# A nanobody against a Cytophagales response regulator

The target is a response regulator from Cytophagales, possibly a single domain of the full protein.

Target sequence: MMKKVECILLVDDDEATNYLNELMITELDLTEHLLQARNGKMALDLLQEHARQHQRLPNLILIDINMPVMDGFAFINAYRQLNLHSNPSLIAVLTTSPNASDMERVRNIGINDYIVKPLTEQILLKLLEKL

Starting nanobody: EVQLQASGGGLVQPGGSLRLSCAASGISLSEAYMSWYRQAPGKQREVVATITKRGITGYQDSVEGRFTISRDMAKNTVYLQMNSLKPEDTAVYFCNAFRPYRGGEDYWGQGTQVTVSS

A model of the two together, with the target as the first chain:
């Protein structure tokens, strides 16, 4: 029996994409809490604030790697250095335009979930099975 | 012992085509990211194309639309179809297998020379 996950974080600079993913996640009733950020810096600030206040940290982070201000790679590196919780989030990387250099970076930092947008129900459910 | 055997290089005129092959043994394509890299004289080796263990493909910007990575699971072999070749594509091409489990392991094949005459 699949359990509802406690917290999911969406990080994407595209408001429409964040909104559509939010609708899918809430309609499927997949999580108790959904967090959203429009760039890596906002995502880090949000996670640090939640950690400081002893609030929920995400089980799953869905992050676009090409963002202004702080890209997804910079975010992942900074997030891991902060070591905010003992059971780190599953990270899935989303992109509209895969390229070999980004795919190489993603594999080298140990991310196994590289997804071409749009995020679909089928892909999301398969990710959640890993939790 | 993982072994990768690359072949199919050669001399070709600009605008021509070549197909590289990389036969893998000791590792299944379903377990690995398979990539083609190239190294031109005096330059660093760079990734050209990758296919993930789930079949997602990605390309370097300079080759997208001209090169196609593919695989034959029954033959445990990866291919690079190179079309509309340019002198800038001249390089030694290497096949790479990356097994992502437990921090990741890279395996490299012998290079195959591709030369595009100017």
């Amino acid at each position: 029996m699949m359990k509802k996950v406690e917290c999911i974080l969406l990080v994407d600079d595209d408001e429409a994409t964040n909104y559509l993913n939010e609708l899918m996640i809430t309609e499927l009733d997949l999580t108790e809490h959904l967090l959203q950020a429009r760039n890596g810096k906002m995502a880090l600030d949000l996670l640090q604030e939640h950690a400081r206040q002893h609030q929920r940290l995400p089980n799953l982070i869905l992050i676009d790697i090409n963002m202004p201000v702080m890209d997804g790679f910079a975010f992942i590196n900074a997030y891991r250095q902060l070591n905010l919780h003992s059971n780190p989030s599953l990270i899935a990387v989303l992109t509209t335009s895969p390229n070999a250099s980004d795919m190489e970076r993603v594999r080298n930092i140990g991310i196994n979930d590289y997804i071409v947008k749009p995020l679909t129900e089928q892909i999301l459910l398969k990710l959640l099975e890993k939790l | 012992e993982v072994q990768l055997q690359a072949s199919g290089g050669g001399l070709v005129q600009p605008g021509g085509s070549l197909r590289l092959s990389c036969a893998a043994s000791g590792i299944s394509l379903s377990e690995a990211y398979m990539s083609w890299y190239r190294q031109a004289p005096g330059k660093q080796r760079e990734v050209v194309a990758t296919i993930t263990k789930r079949g997602i493909t990605g390309y370097q910007d300079s080759v997208e639309g001209r090169f196609t990575i593919s695989r034959d699971m029954a033959k445990n072999t990866v291919y690079l179809q190179m079309n509309s070749l340019k002198p800038e594509d001249t390089a030694v091409y290497f096949c790479n297998a990356f097994r992502p489990y437990r921090g990741g392991e890279d395996y490299w094949g012998q290079g195959t020379q591709v030369t595009v005459s100017s």

The site combines a target helix bearing A100, M103, E104 and R107 with a strand bearing Y114 and V116, plus the adjoining loops. Both chains are numbered sequentially, without an antibody scheme, and every substitution is in the binder. All structures and outcomes here are computed predictions, untested by experiment.

## The CDR loops along the target helix

Introducing Y33R, S35T and R54K is predicted to lower binding relative to the starting design. Binder Y33 originally rests against target R107, which S35 only grazes, while R54 has no lasting partner. The candidate cannot be placed reliably. Replacing a ring with a positive charge beside an arginine is a plausible cause, though nothing isolates it.

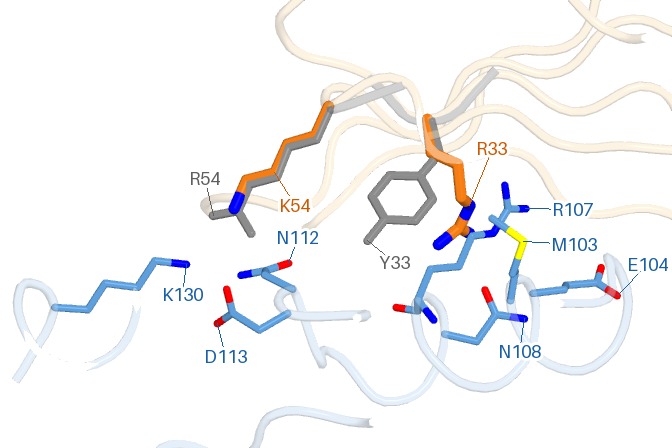
Y33R and R54K, overlaid on the earlier pose near target R107 and D113, with old side chains gray, new ones orange and target residues blue. Dashes in these pictures mark polar contacts in a single prediction; the description keeps to bonds found in a majority of the models.

With S35L, T57S and Y59R, the modelled association seems to deteriorate, and the pose becomes uncertain. In the starting design, binder S35 and T57 make marginal contacts, and Y59 forms a backbone-to-backbone hydrogen bond with target A100. These contacts do not identify the culprit.

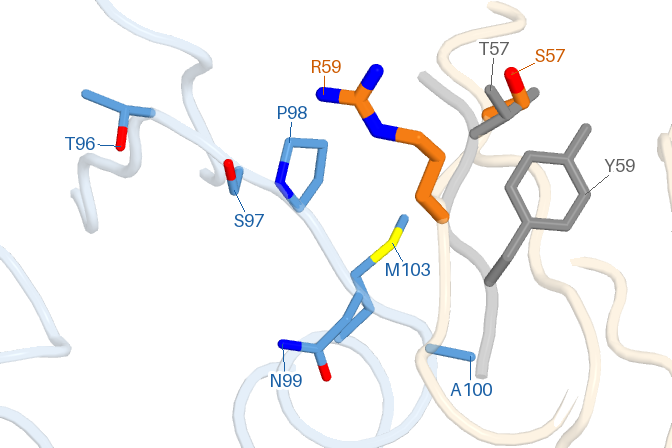
Y59R and T57S, overlaid on the earlier pose near target P98, A100 and M103.

For this binder, R54S with F98M is predicted to hinder binding, again leaving no dependable pose. Binder R54 has no stable contact to lose, whereas F98 in CDR3 lies against target R107. An aromatic face suits arginine's flat, charged tip, and flexible methionine may be a poor replacement.

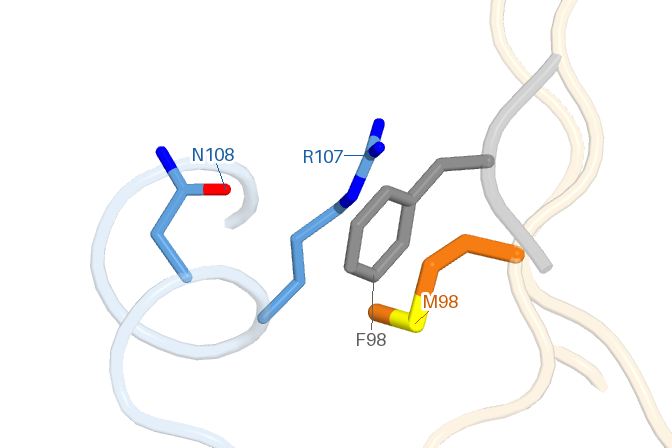
F98M beside target R107 and N108.

The Y33W variant gains a great deal of predicted affinity and becomes the current lead. Where tyrosine packs only against target R107, tryptophan also reaches M103 and Y114. Its larger ring system appears to bridge helix and strand, covering nonpolar surface while staying against the arginine.

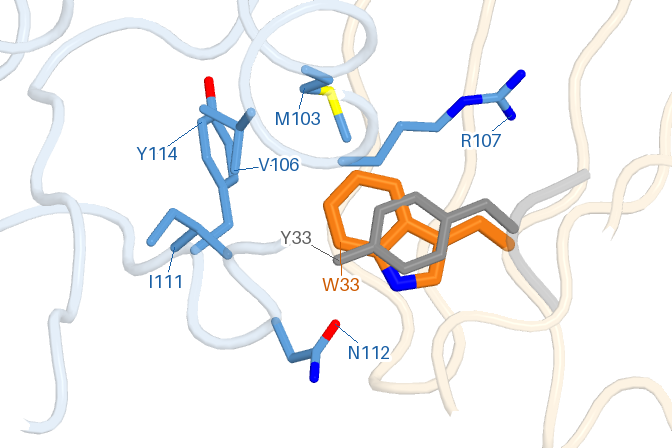
Y33W among target M103, R107, N112 and Y114.

## CDR2 and the surrounding contacts

Introducing T50V, K53T and I56V is expected to raise binding, and all three carry forward into the current lead. Binder V50 adds target A100 to threonine's contact with M103. V56 keeps isoleucine's contacts with target Y114 and V116 and adds P98, while position 53 stays unengaged. Compact nonpolar side chains may fit this hydrophobic patch better, but the gain belongs to the group.

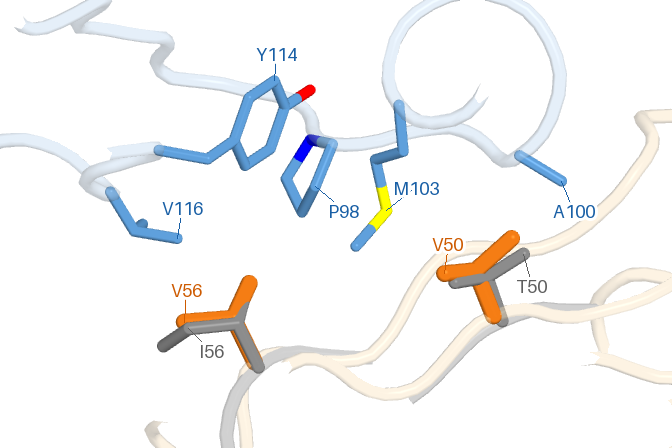
I56V and T50V against target P98, A100, M103, Y114 and V116.

With G58S and D106G, the predicted association deteriorates sharply, and no reliable pose remains. In the current lead, binder G58 skims target P98, N99, A100 and M103, and D106 forms a salt bridge with target R107. Serine may crowd a tight spot, and glycine cannot supply the charge pair. Either could account for the loss.

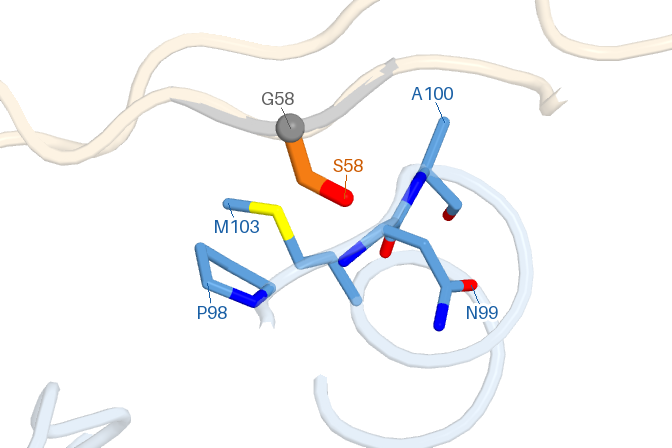
G58S, overlaid on the earlier pose near target P98, N99, A100 and M103.

For this binder, Y59G is computed to be roughly binding-neutral and is not adopted. The hydrogen bond to target A100 survives, as it needs only the backbone, and binder Q60 gains one to target S101. The tyrosine ring appears dispensable.

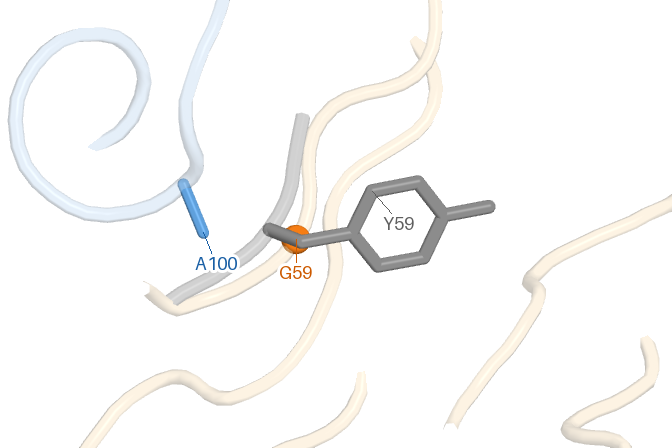
Y59G beside target A100.

The V56K variant loses much of its predicted affinity and has no trustworthy pose. Binder V56 sits against target P98, Y114 and V116. Lysine probably fails here because it brings a long, charged side chain to a nonpolar patch.

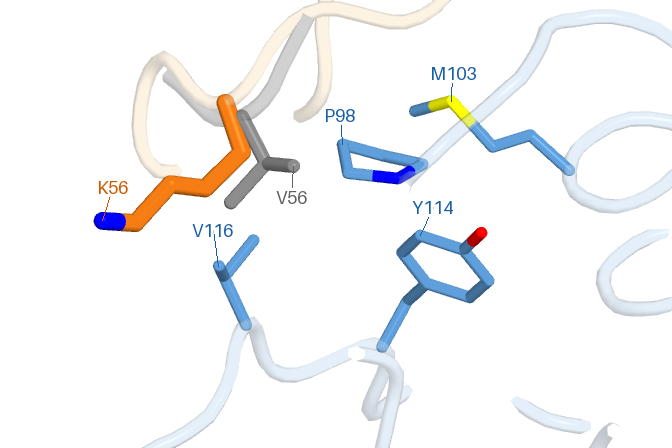
V56K, overlaid on the earlier pose near target P98, Y114 and V116.

Introducing G58P, Y59R and Y101A is predicted to lower binding steeply, leaving the placement unresolved. Binder Y101 only brushes target N112 and K130, so it seems to have little to lose. Proline at 58 adds bulk close to the target and could distort the neighbouring backbone that bonds to target A100. Arginine at 59 is also suspect, having now appeared in two weaker candidates.

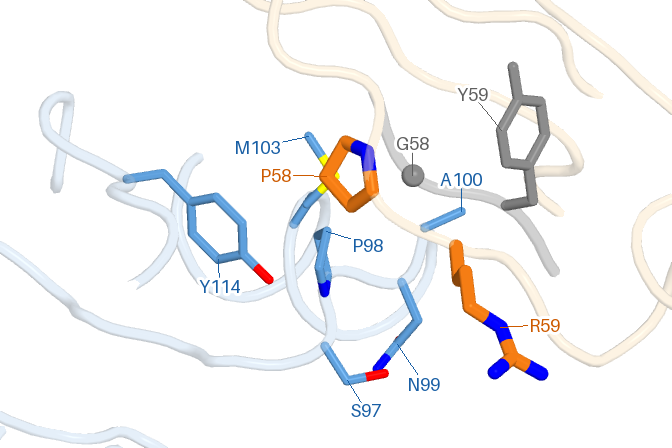
G58P and Y59R, overlaid on the earlier pose near target P98, N99 and A100.

With W33Y and G58A, the modelled association worsens greatly, and the binder has no convincing position. The reversion removes the tryptophan that spans target M103, R107, N112 and Y114. Alanine may also crowd the close approach at binder position 58, although its share is unknown.

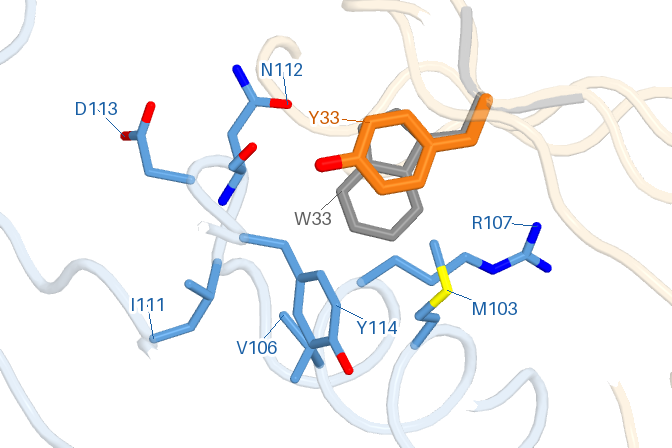
W33Y, overlaid on the earlier pose near target M103, R107, N112 and Y114.

For this binder, combining W33Y, G58A and F98W is expected to hinder binding severely. The pose is again uncertain, so a larger ring in place of binder F98, beside target R107, does not rescue the other two substitutions. Its own effect cannot be read from this candidate.

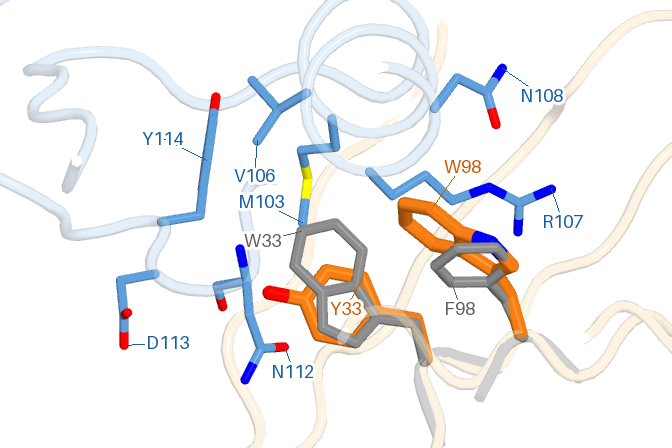
W33Y and F98W, overlaid on the earlier pose near target M103, R107 and Y114.

## The rim and the residues around target R107

The R54D and Y101S variant gains predicted affinity and becomes the current lead. Binder R54 only grazes target I123 and K126, whereas aspartate forms a salt bridge with K126, despite lying near the like charge of target D113. Serine at 101 gives up tyrosine's faint contacts with target N112 and K130. The new charge pair is the likelier explanation, though neither substitution is tested alone.

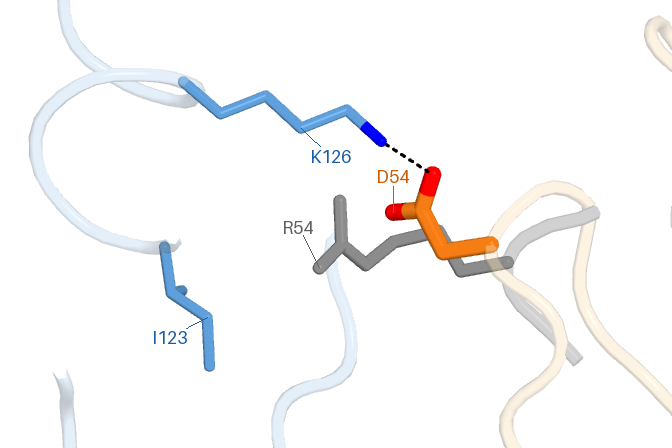
R54D beside target I123 and K126.

Introducing T57K should leave binding about intact in the model, and the current lead stands. Both side chains make only glancing contact with target P98 and M103, which suggests that this position has room for a charge.

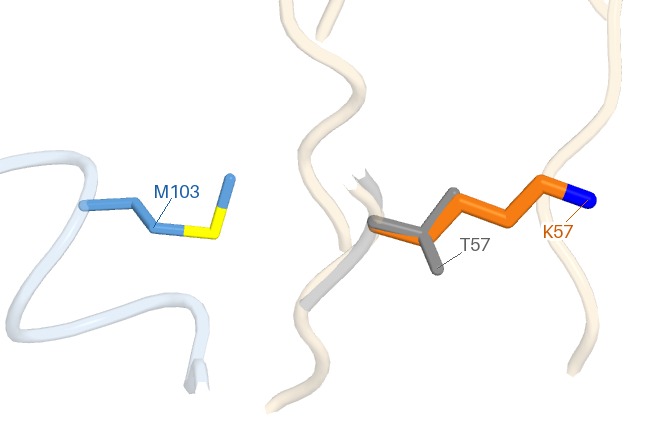
T57K near target M103.

With D106E, the predicted association seems to hold, and the current lead keeps its aspartate. Glutamate preserves the salt bridge to target R107, so the extra length appears to be tolerated.

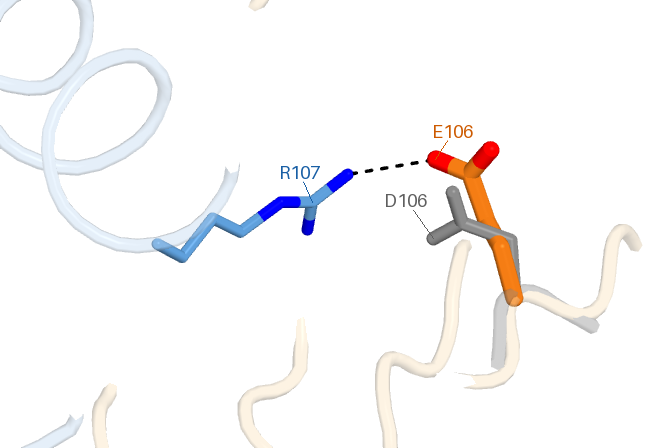
D106E beside target R107.

For this binder, W33Y, V56I and F98Y together are predicted to hinder binding strongly. Binder Y33 trades tryptophan's broad packing for a hydrogen bond to the backbone of target N112. Position 56 shifts its contact from target Y114 to V116, and Y98 stays against target R107 while bonding to its backbone. The added hydrogen bonds apparently cannot repay the lost packing, consistent with the earlier effect of Y33W alone.

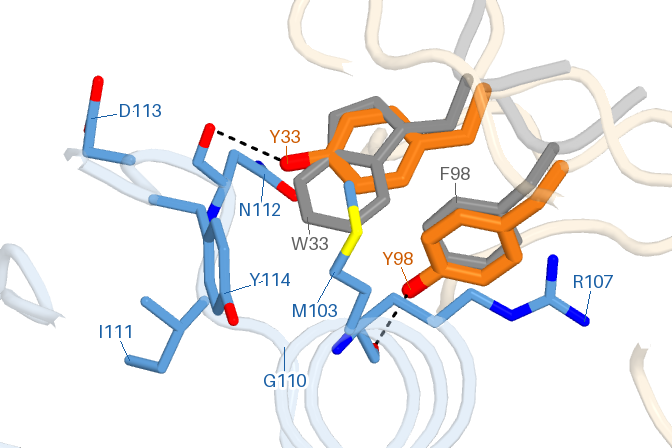
W33Y and F98Y among target M103, R107, N112 and Y114.

The V50T and Y59G variant roughly keeps its predicted affinity and is not carried forward. Binder T50 retains target M103 but loses A100. As before, G59 keeps its backbone bond to target A100, and binder Q60 gains one to target S101. Since Y59G alone changes little, valine at 50 is probably a minor part of the earlier three-substitution gain.

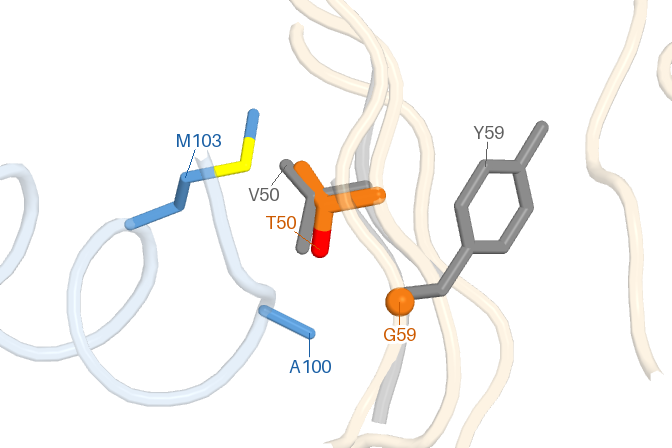
Y59G and V50T beside target A100 and M103.

Introducing T52D, T57R and F98L is predicted to lower binding substantially. Binder D52 presses against target M103, which threonine only skims, and R57 remains marginal. L98 still packs against target R107, and binder S35 gains a hydrogen bond to that arginine. The contacts alone do not explain the drop, but a carboxylate against methionine and the loss of an aromatic face are both plausible costs.

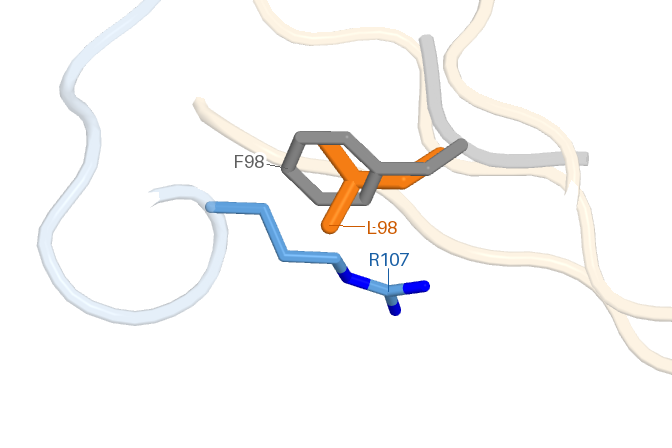
F98L beside target R107.

## What the target wants from a binder

The best design carries Y33W, T50V, K53T, R54D, I56V and Y101S. Its predicted binding is far better than that of the starting nanobody, and its interface is modelled with confidence.

Final sequence: EVQLQASGGGLVQPGGSLRLSCAASGISLSEAWMSWYRQAPGKQREVVAVITTDGVTGYQDSVEGRFTISRDMAKNTVYLQMNSLKPEDTAVYFCNAFRPSRGGEDYWGQGTQVTVSS

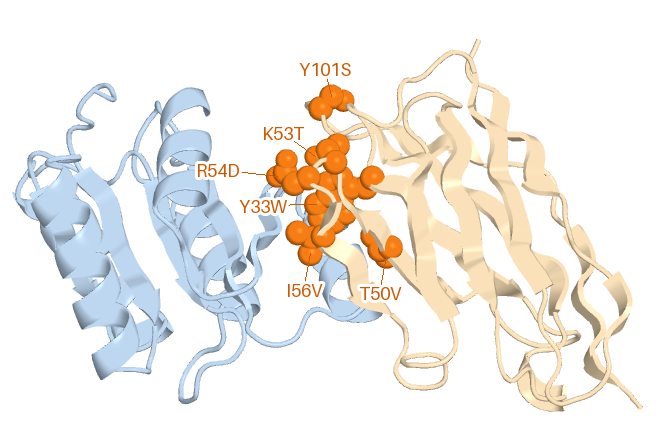
The whole final complex, with the target pale blue, the binder pale orange and side chains that differ from the start as orange spheres.

Above all, the predictions favor tryptophan at binder position 33, spanning target M103, R107, N112 and Y114. Target R107 is also served by a ring at binder 98, a hydrogen bond from binder N96 and either acidic residue at binder 106. Phenylalanine is the safest choice at 98, although its replacements are never tested alone.

The nonpolar patch favors compact side chains: valine at binder 56 against target Y114, and valine or threonine at 50 against target M103. At the rim, aspartate at binder 54 pairs with target K126. Binder Y37, V47 and P100, never varied, contact target E104, A100 and N112. Binder 59 appears to contribute mainly its backbone, and 57 accepts lysine.

The predictions argue against shrinking binder W33 or placing lysine at 56. More tentatively, since these substitutions only come in combinations, they disfavor any side chain at binder 58, arginine at 59, aspartate at 52 and removal of the charge at 106.